Substitutions in a minibinder against MsrA

The target is peptide methionine sulfoxide reductase MsrA, from Bacteria candidate phyla.

Target sequence: METKTEQAIFAAGCFWGVEAAFLAVPGVTDAESGYTGGHTQNPTYGEVCTDTTGHAEAVRVTFDPETVSFETLVRKFFTLHDPTQVNRQGPDVGSQYRSGVFYLSDEQKEVAEKVKSEYAQKLAPKAVATEVTKASEFFRAEEYHQRYFEKHPSATCHI

Starting binder sequence: QSLKELFAKLMRKVHNIFEKHFDLDDHEEMEMMHEFMKGAKKLIRKELKKSRKKLDLEELKKLLLKVFKAFGEKRLKKILGDEVDEEIEEITN

Predicted starting complex, target first:
């Protein structure tokens, strides 16, 4: 059966856990850990960890829109992390761990801003720090980062 | 070249050394690389806050050597073997 797929790009801290969370959603057919939103080309993990490239750790989700909507994925995104933290997620400090939705269309932008507004009302007086920005080039991270919790089921993202 | 660009280029070299000598599909070795990267970032950000002067490449190399020493040369030698002193020298010289 032919399936049309769409993509969505989310940053919510360490991409190991974000990748695993989205792979568990029915209708998600793939998820890739990578780097995006910065100003350098072809970054490596070492470069991103300097917190000087502007890149965030992000996951590019591939999904069947007949099974799960982009809006459902954005709502999942807001529940899987603390979107009020600025340039960190829990113990992981740096802009590489920032909260963000990198939209691929005007429709995605509108949906992300709508859901962000709803969460801003729910979480007041804390401000939602989530960036909603037009997607730039997505750089797939090193292969040892892919499917990390599948490979290491007892691992955690933070030390 | 800005300090940020120099730091990123230097850490690309360090990352390449880890990729050549560590099994990064092994969680313990991945965590060791992560701790090194985190230590380097923390030290360099701290020195940038203290100094009104620019950090140049030589000062960055000295700070990176401090991170290698704090990380533990014995730990690195266990994984990298006899080549660790040459690899550190190439980065810091």
């Amino acid at each position: 059966m032919e399936t049309k797929t769409e993509q969505a790009i989310f940053a919510a801290g360490c991409f190991w856990g974000v990748e695993a969370a989205f792979l568990a959603v029915p209708g998600v057919t793939d998820a890739e850990s990578g780097y995006t939103g910065g100003h350098t080309q072809n970054p490596t993990y070492g470069e991103v960890c300097t917190d000087t490239t502007g890149h965030a750790e992000a996951v590019r989700v591939t999904f069947d829109p007949e099974t799960v909507s982009f809006e459902t994925l954005v709502r999942k995104f807001f529940t899987l992390h603390d979107p009020t933290q600025v340039n960190r997620q829990g113990p992981d400090v740096g802009s590489q761990y920032r909260s963000g939705v990198f939209y691929l269309s005007d429709e995605q932008k509108e949906v992300a801003e709508k859901v962000k507004s709803e969460y801003a009302q729910k979480l007041a007086p804390k401000a939602v720090a989530t960036e909603v920005t037009k997607a730039s080039e997505f750089f797939r991270a090193e292969e040892y980062h892919q499917r990390y919790f599948e490979k290491h089921p007892s691992a955690t993202c933070h030390i | 070249q800005s300090l940020k660009e120099l730091f990123a280029k230097l850490m690309r070299k360090v990352h390449n050394i880890f990729e050549k000598h560590f099994d990064l599909d092994d969680h313990e070795e991945m965590e060791m690389m992560h701790e090194f990267m985190k230590g380097a970032k923390k030290l360099i950000r701290k020195e940038l806050k203290k100094s009104r002067k620019k950090l140049d490449l030589e000062e960055l190399k000295k700070l990176l050597l401090k991170v290698f020493k704090a990380f533990g040369e014995k730990r690195l030698k266990k994984i990298l073997g006899d080549e660790v002193d040459e690899e550190i020298e190439e980065i810091t010289n």

Every structure and binding effect described here is a computational prediction, with no experimental measurement behind it.

What does H27->Y/M33->A do to the starting binder? The variant scores far below the start, which remains the incumbent. In the binder's second helix, H27 hydrogen-bonds to target Y148 and rests against target H152 and A155, while M33 lies against target Y45 and Y144. The variant cannot be placed reliably, so its contacts are unknown. Crowding by tyrosine or a gap left by alanine could be responsible.

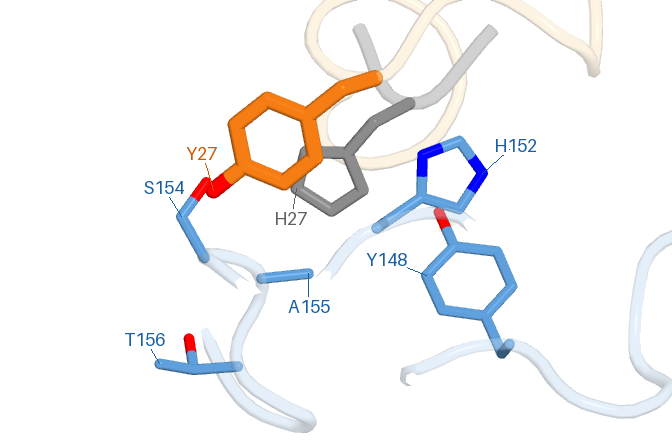
H27->Y is overlaid on the earlier pose near target Y148, H152 and A155, with the old side chain gray, the new one orange and target residues blue. In every panel, a dashed line is a polar contact in that particular model; only those that persist from model to model count as bonds in the text.

How does M11->L/D25->E fare? Computed binding goes down sharply. Binder L11, in the first helix, still touches target T50. In the loop, binder E25 keeps the salt bridge to target K151 and the backbone hydrogen bond to H152, and also reaches Y144. Despite some new contacts elsewhere, binder K4, F7 and R12 lose their respective contacts with target T52, T50 and N42, suggesting that these conservative substitutions together unsettle the first helix.

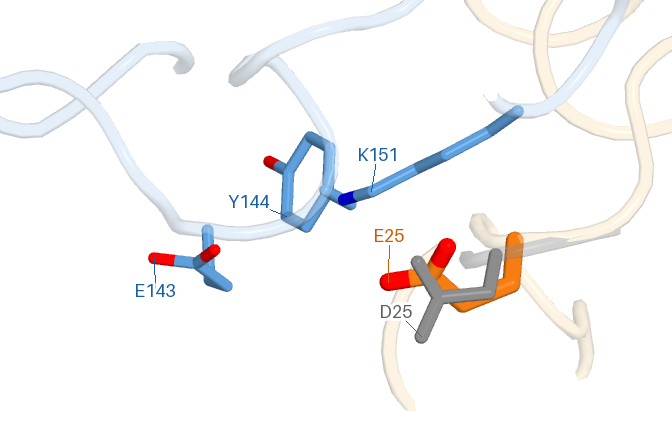
Binder D25->E is shown with target E143, Y144 and K151.

What follows from A8->R/R45->Y? The pair ranks far worse than the incumbent. Binder A8, in the first helix, only grazes the target, whereas R8 forms a salt bridge with target D51, bonds to its backbone and touches T52. In the second helix, binder position 45 gives up its own bridge to D51 and meets target V93. The binder also sits differently, so the new contacts may come at the cost of the overall fit.

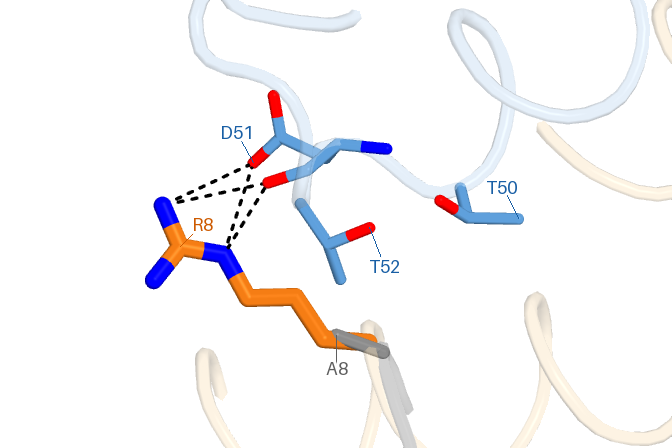
A8->R appears beside target T50, D51 and T52, with the old binder overlaid on the new pose.

How does R12->Q/M30->F compare with the incumbent? Predicted affinity falls. In the first helix, binder Q12 touches target T44 and E47 but lacks arginine's salt bridge to E47 and its hydrogen bond to the N42 backbone. In the second, binder F30 stays among target W16, Y144 and H145 but trades Y148 for Y45. Binder E19 also loses its hydrogen bond to target Y144. Either the missing charge or the rigid ring could account for the drop.

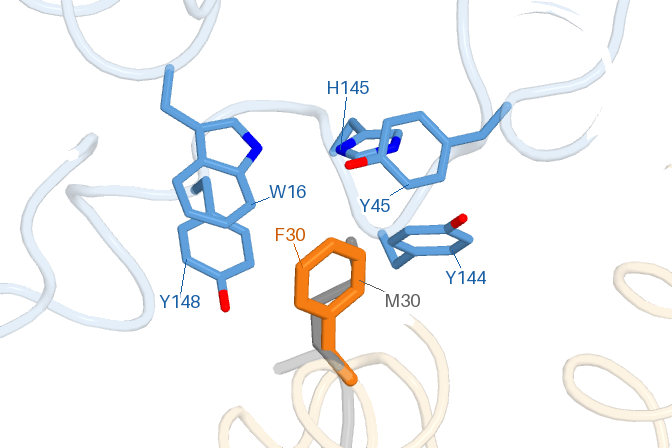
Binder M30->F is shown among target W16, Y45, Y144, H145 and Y148.

What happens with H15->I? It is predicted to weaken binding greatly. Binder H15, in the first helix, nestles against target Y45, G46 and E142 and hydrogen-bonds to Y144. No dependable pose emerges with isoleucine. Its side chain cannot form hydrogen bonds, which suggests that this site needs a polar partner.

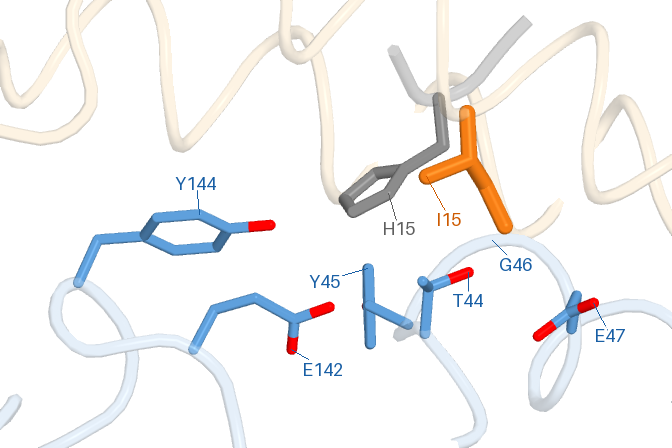
H15->I is overlaid on the earlier pose near target Y45, G46, E142 and Y144.

Where does E31->I/M33->L rank? It comes out about level, and the incumbent stays. In the second helix, binder position 31 moves its contact from target I159 to W16, while L33 keeps target Y45 but lets go of Y144. Both new side chains are hydrophobic and meet aromatic rings, so the gains and losses in packing may roughly cancel.

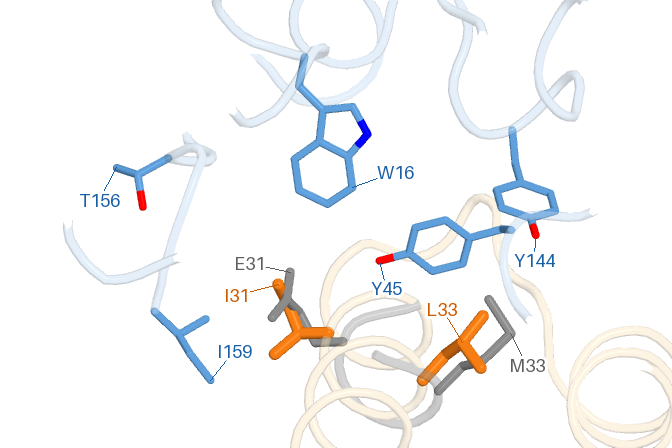
Binder E31->I/M33->L is shown with target W16, Y45, Y144 and I159.

What is the effect of E19->W/H34->V? Computed binding goes far down. Binder E19, in the first helix, leans on target Y144 and hydrogen-bonds to it, whereas W19 merely brushes target T44. In the second helix, binder V34 touches target W16, Y45 and Y144 but cannot make histidine's hydrogen bond to Y45. Other contacts vanish too, including the salt bridge from binder D25 to target K151. Lost polar contacts are a plausible cause, though neither substitution can be singled out.

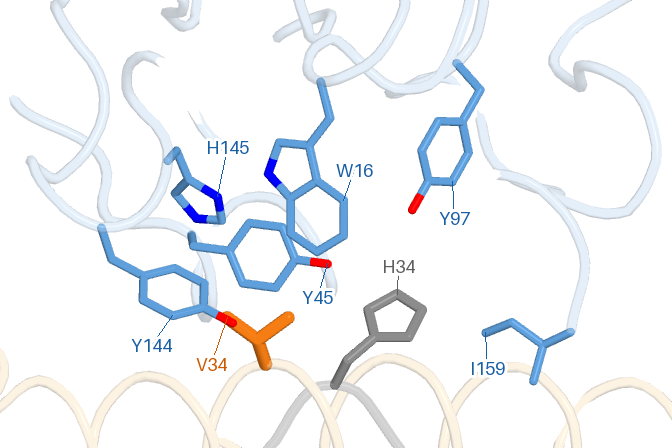
Binder H34->V is shown with target W16, Y45, Y144 and I159.

How does the binder respond to E19->K? It scores far below the incumbent and has no reliable placement. Binder E19 sits near the similarly negative target E142, so reversing its charge might seem helpful. But glutamate can accept a hydrogen bond from target Y144 and lysine cannot, and that bond may matter more than the repulsion.

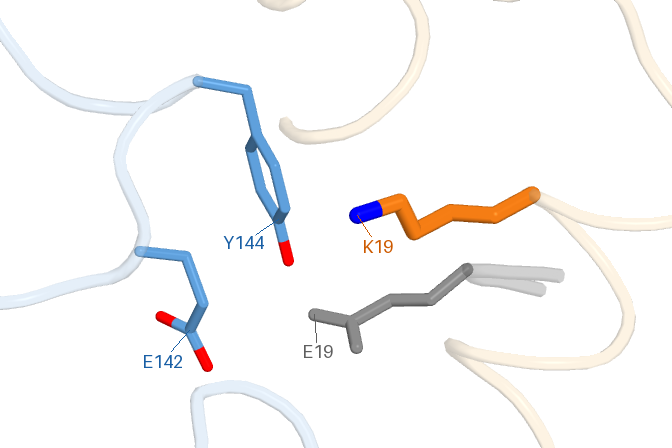
E19->K is overlaid on the earlier pose beside target E142 and Y144.

What comes of D25->N/E35->Y? The variant ranks worse. In the binder's loop, neutral N25 retains the backbone hydrogen bond to target H152 but loses the salt bridge to K151. Binder position 35, in the second helix, makes no lasting contact before or after. The lost charge pair is the more visible explanation, although the trial does not isolate it.

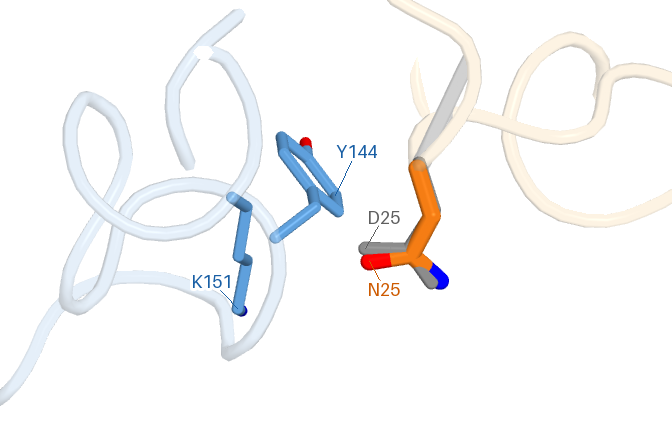
Binder D25->N is shown near target Y144 and K151.

What does R45->H do? Predicted affinity rises, and this variant becomes the incumbent. In the second helix, binder R45 forms a salt bridge with target D51, while H45 instead hydrogen-bonds to the backbone of target T50. A shorter side chain bonding to the backbone may cost less to hold in place than a long, flexible arginine.

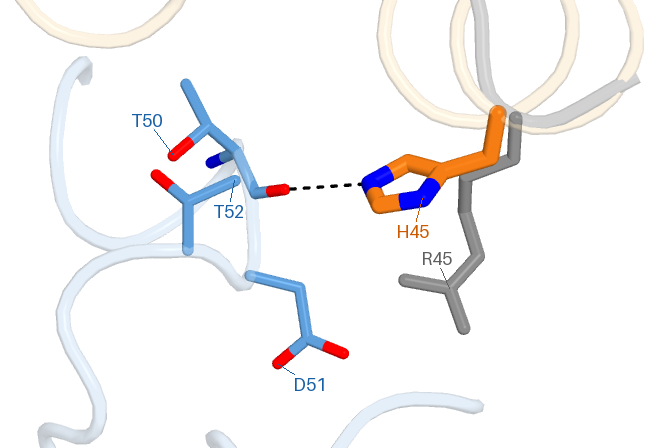
Binder R45->H is shown with target T50, D51 and T52.

With H45 carried forward, how does M11->Q fare? Computed binding goes down steeply. Binder M11 lies against target T50, and the glutamine variant finds no trustworthy pose. The two side chains are similar in size, so the likely difficulty is a polar amide where methionine offers a nonpolar surface.

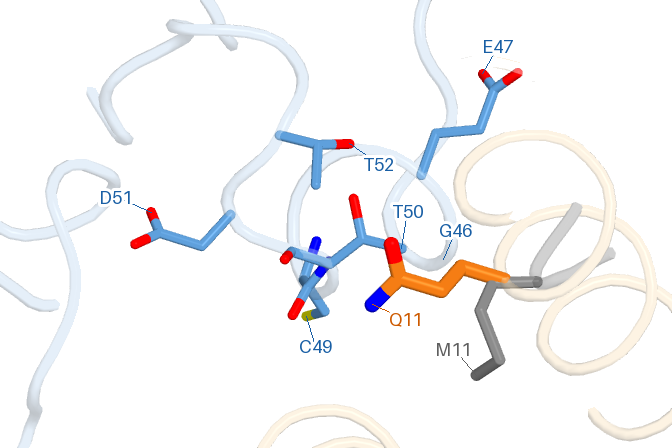
M11->Q is overlaid on the earlier pose near target G46, E47, C49 and T50.

Where does H15->Q/H34->K leave the design? It scores above the incumbent and replaces it. Binder Q15 preserves the packing against target Y45 and G46 and the hydrogen bond to Y144, and adds hydrogen bonds to T44, E142 and the backbones of Y45 and G46. Binder K34 gives up histidine's hydrogen bond to target Y45 and lies against W16 and Y45, while binder M11 now reaches target G46. Glutamine's amide both donates and accepts hydrogen bonds, which seems to suit this polar site, but the gain belongs to the pair.

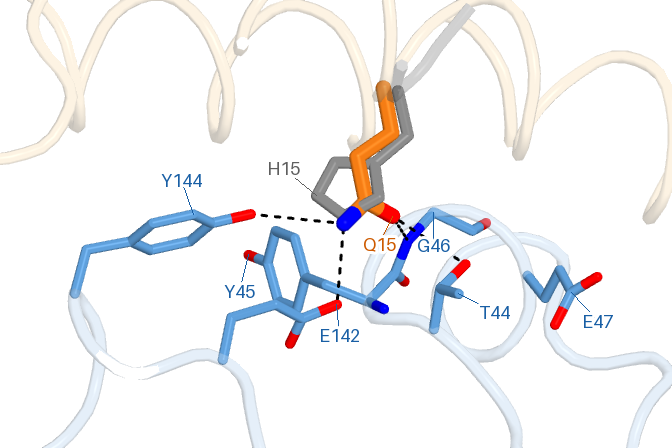
Binder H15->Q is shown among target T44, Y45, G46, E142 and Y144.

On a binder now carrying Q15, K34 and H45, what does E19->R do? It is predicted to weaken binding severely, and the complex cannot be modelled with confidence. Arginine, like lysine, is positive and cannot replace binder E19 as a hydrogen-bond acceptor for target Y144. This supports the inference that the bond outweighs the like charge of target E142.

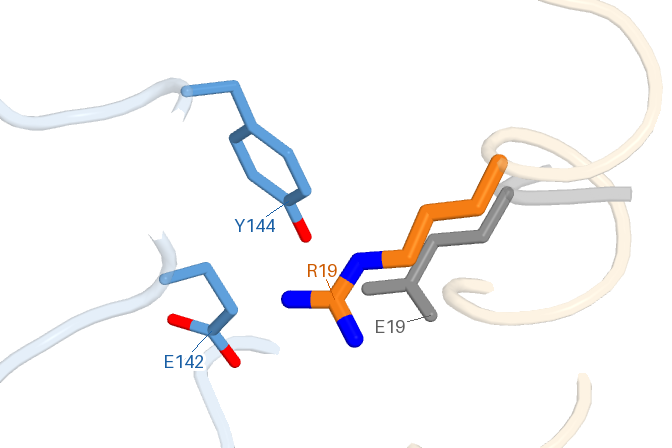
E19->R is overlaid on the earlier pose next to target E142 and Y144.

How does K49->R compare? Predicted affinity is about unchanged, and the incumbent is kept. Binder position 49, in the second helix, has no persistent contact with the target as either residue, and the substitution preserves its positive charge.

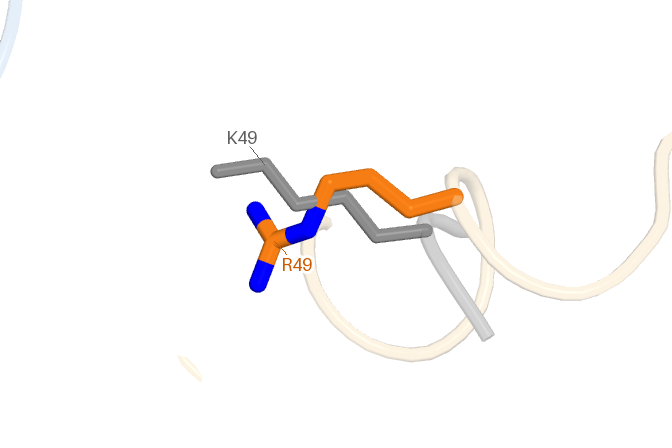
Binder K49->R is shown with no target residue close enough to be drawn.

What happens with M37->L? The variant ranks far worse. Binder M37, in the second helix, fits against target G46 and C49, and the placement of the leucine variant is uncertain. Leucine is also hydrophobic, though shorter and branched. Without new contacts to inspect, the size of the drop is unexplained.

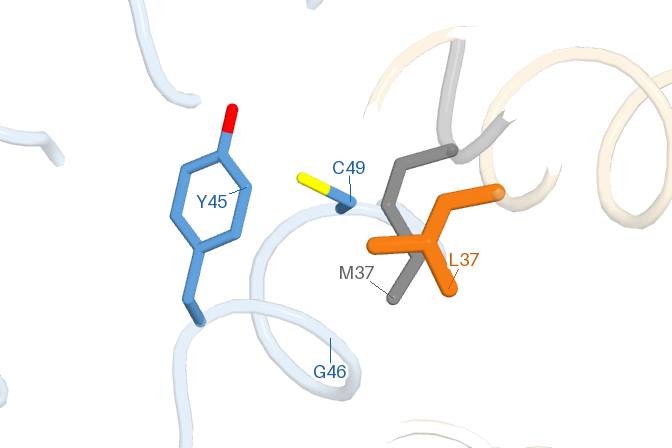
Binder M37->L is shown near target Y45, G46 and C49.

And what of E31->M/M37->L? Computed binding holds about steady, so the incumbent stands. Binder E31 hardly reaches target W16, whereas M31 settles against it. Binder L37 touches target Y45 as well as G46 and C49, and binder K34 gains a hydrogen bond to Y45. Leucine can therefore fit here. M31 may compensate for it, or the poor result with leucine alone may partly reflect an uncertain pose.

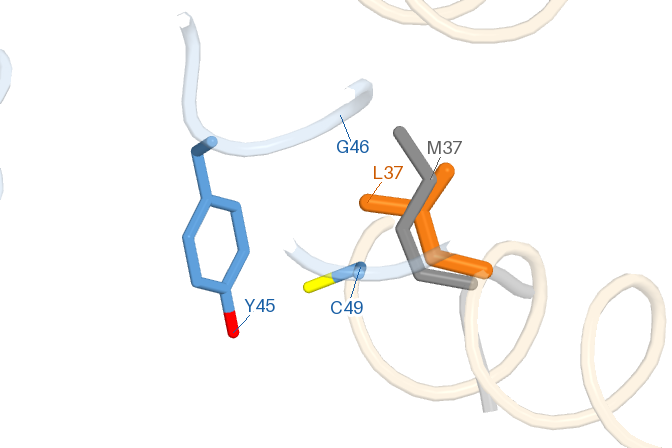
M37->L, from the paired substitution, is shown with target Y45, G46 and C49.

What does E31->M do alone? It scores about even with the incumbent and is not adopted. Binder M31 replaces a glancing contact with packing against target W16, C157 and H158. Methionine is chemically suited to such neighbours, yet the added contact brings no clear predicted gain.

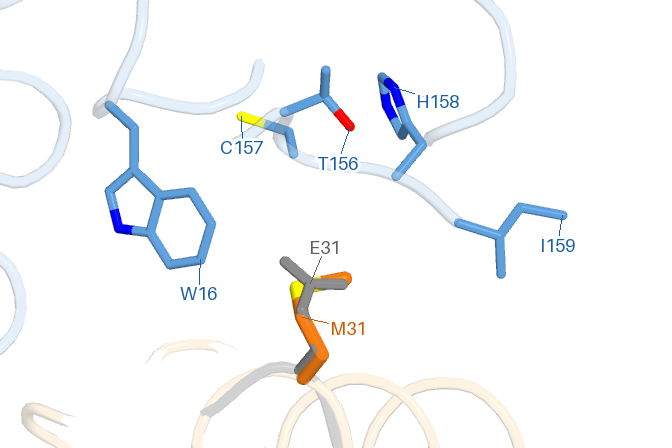
Binder E31->M is shown with target W16, C157 and H158.

How does E31->M/G72->E turn out? It ranks about the same, leaving the incumbent in place. Binder M31 now meets target W16, H158 and I159, while binder K34 trades its packing against target Y45 for a hydrogen bond to the C157 backbone. Binder position 72, in a loop, forms no stable contact as either residue. The rearrangement appears to be an even exchange.

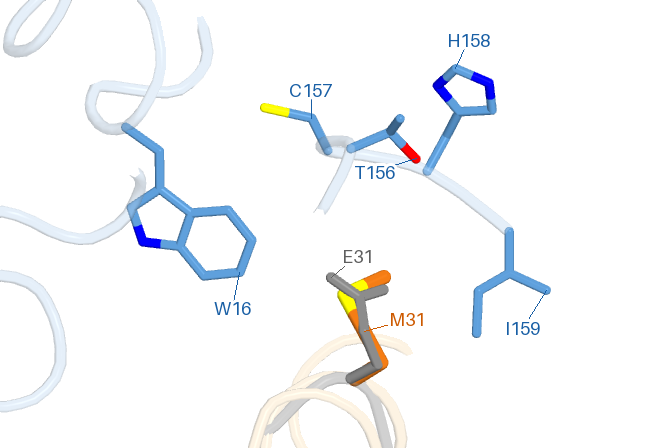
E31->M, from the paired substitution, is shown with target W16, H158 and I159.

The best design overall carries H15->Q/H34->K/R45->H. It ranks far better than the start, and its interface is predicted with confidence.

Final binder sequence: QSLKELFAKLMRKVQNIFEKHFDLDDHEEMEMMKEFMKGAKKLIHKELKKSRKKLDLEELKKLLLKVFKAFGEKRLKKILGDEVDEEIEEITN

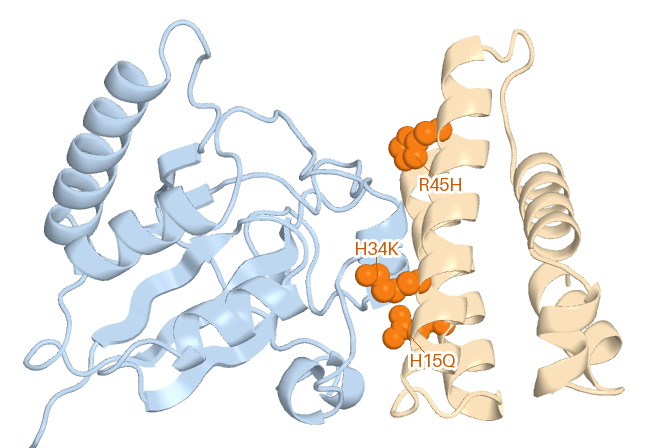
The whole final complex shows the target in pale blue and the binder in pale orange, with the side chains of H15->Q/H34->K/R45->H as orange spheres.

Against this target, the predictions favor well-placed hydrogen bonds surrounded by flexible hydrophobic packing. On the binder's first helix, they favor glutamine at 15, tested together with lysine at 34, to bond with target T44, Y45, G46, E142 and Y144. They also favor keeping binder E19 for target Y144, binder M11 for target G46 and T50, and binder R12 for target E47. In the binder's loop, aspartate remains the preferred residue at 25, although positions 12 and 25 change only in paired trials.

On the second helix, the preferred design sets binder H27, M30, M33 and K34 against the aromatic surface of target W16, Y45, Y144 and Y148, with binder M37 over target G46 and C49. Binder K41, never substituted, bonds to target V93 and Q96, and histidine is favored over arginine at 45, where it reaches the backbone of target T50. The substitutions tried at binder positions 31, 49 and 72 bring no gain over the incumbent, and leucine at 33 is tolerated alongside isoleucine at 31.

In the binder, the predictions argue against isoleucine at 15, a positive charge at 19, glutamine at 11 and leucine at 37 on its own. Extra contacts or an attractive charge pairing are not enough to raise predicted affinity, and the favored designs preserve the hydrogen bonds to target Y144 while adding bonds to the target's backbone.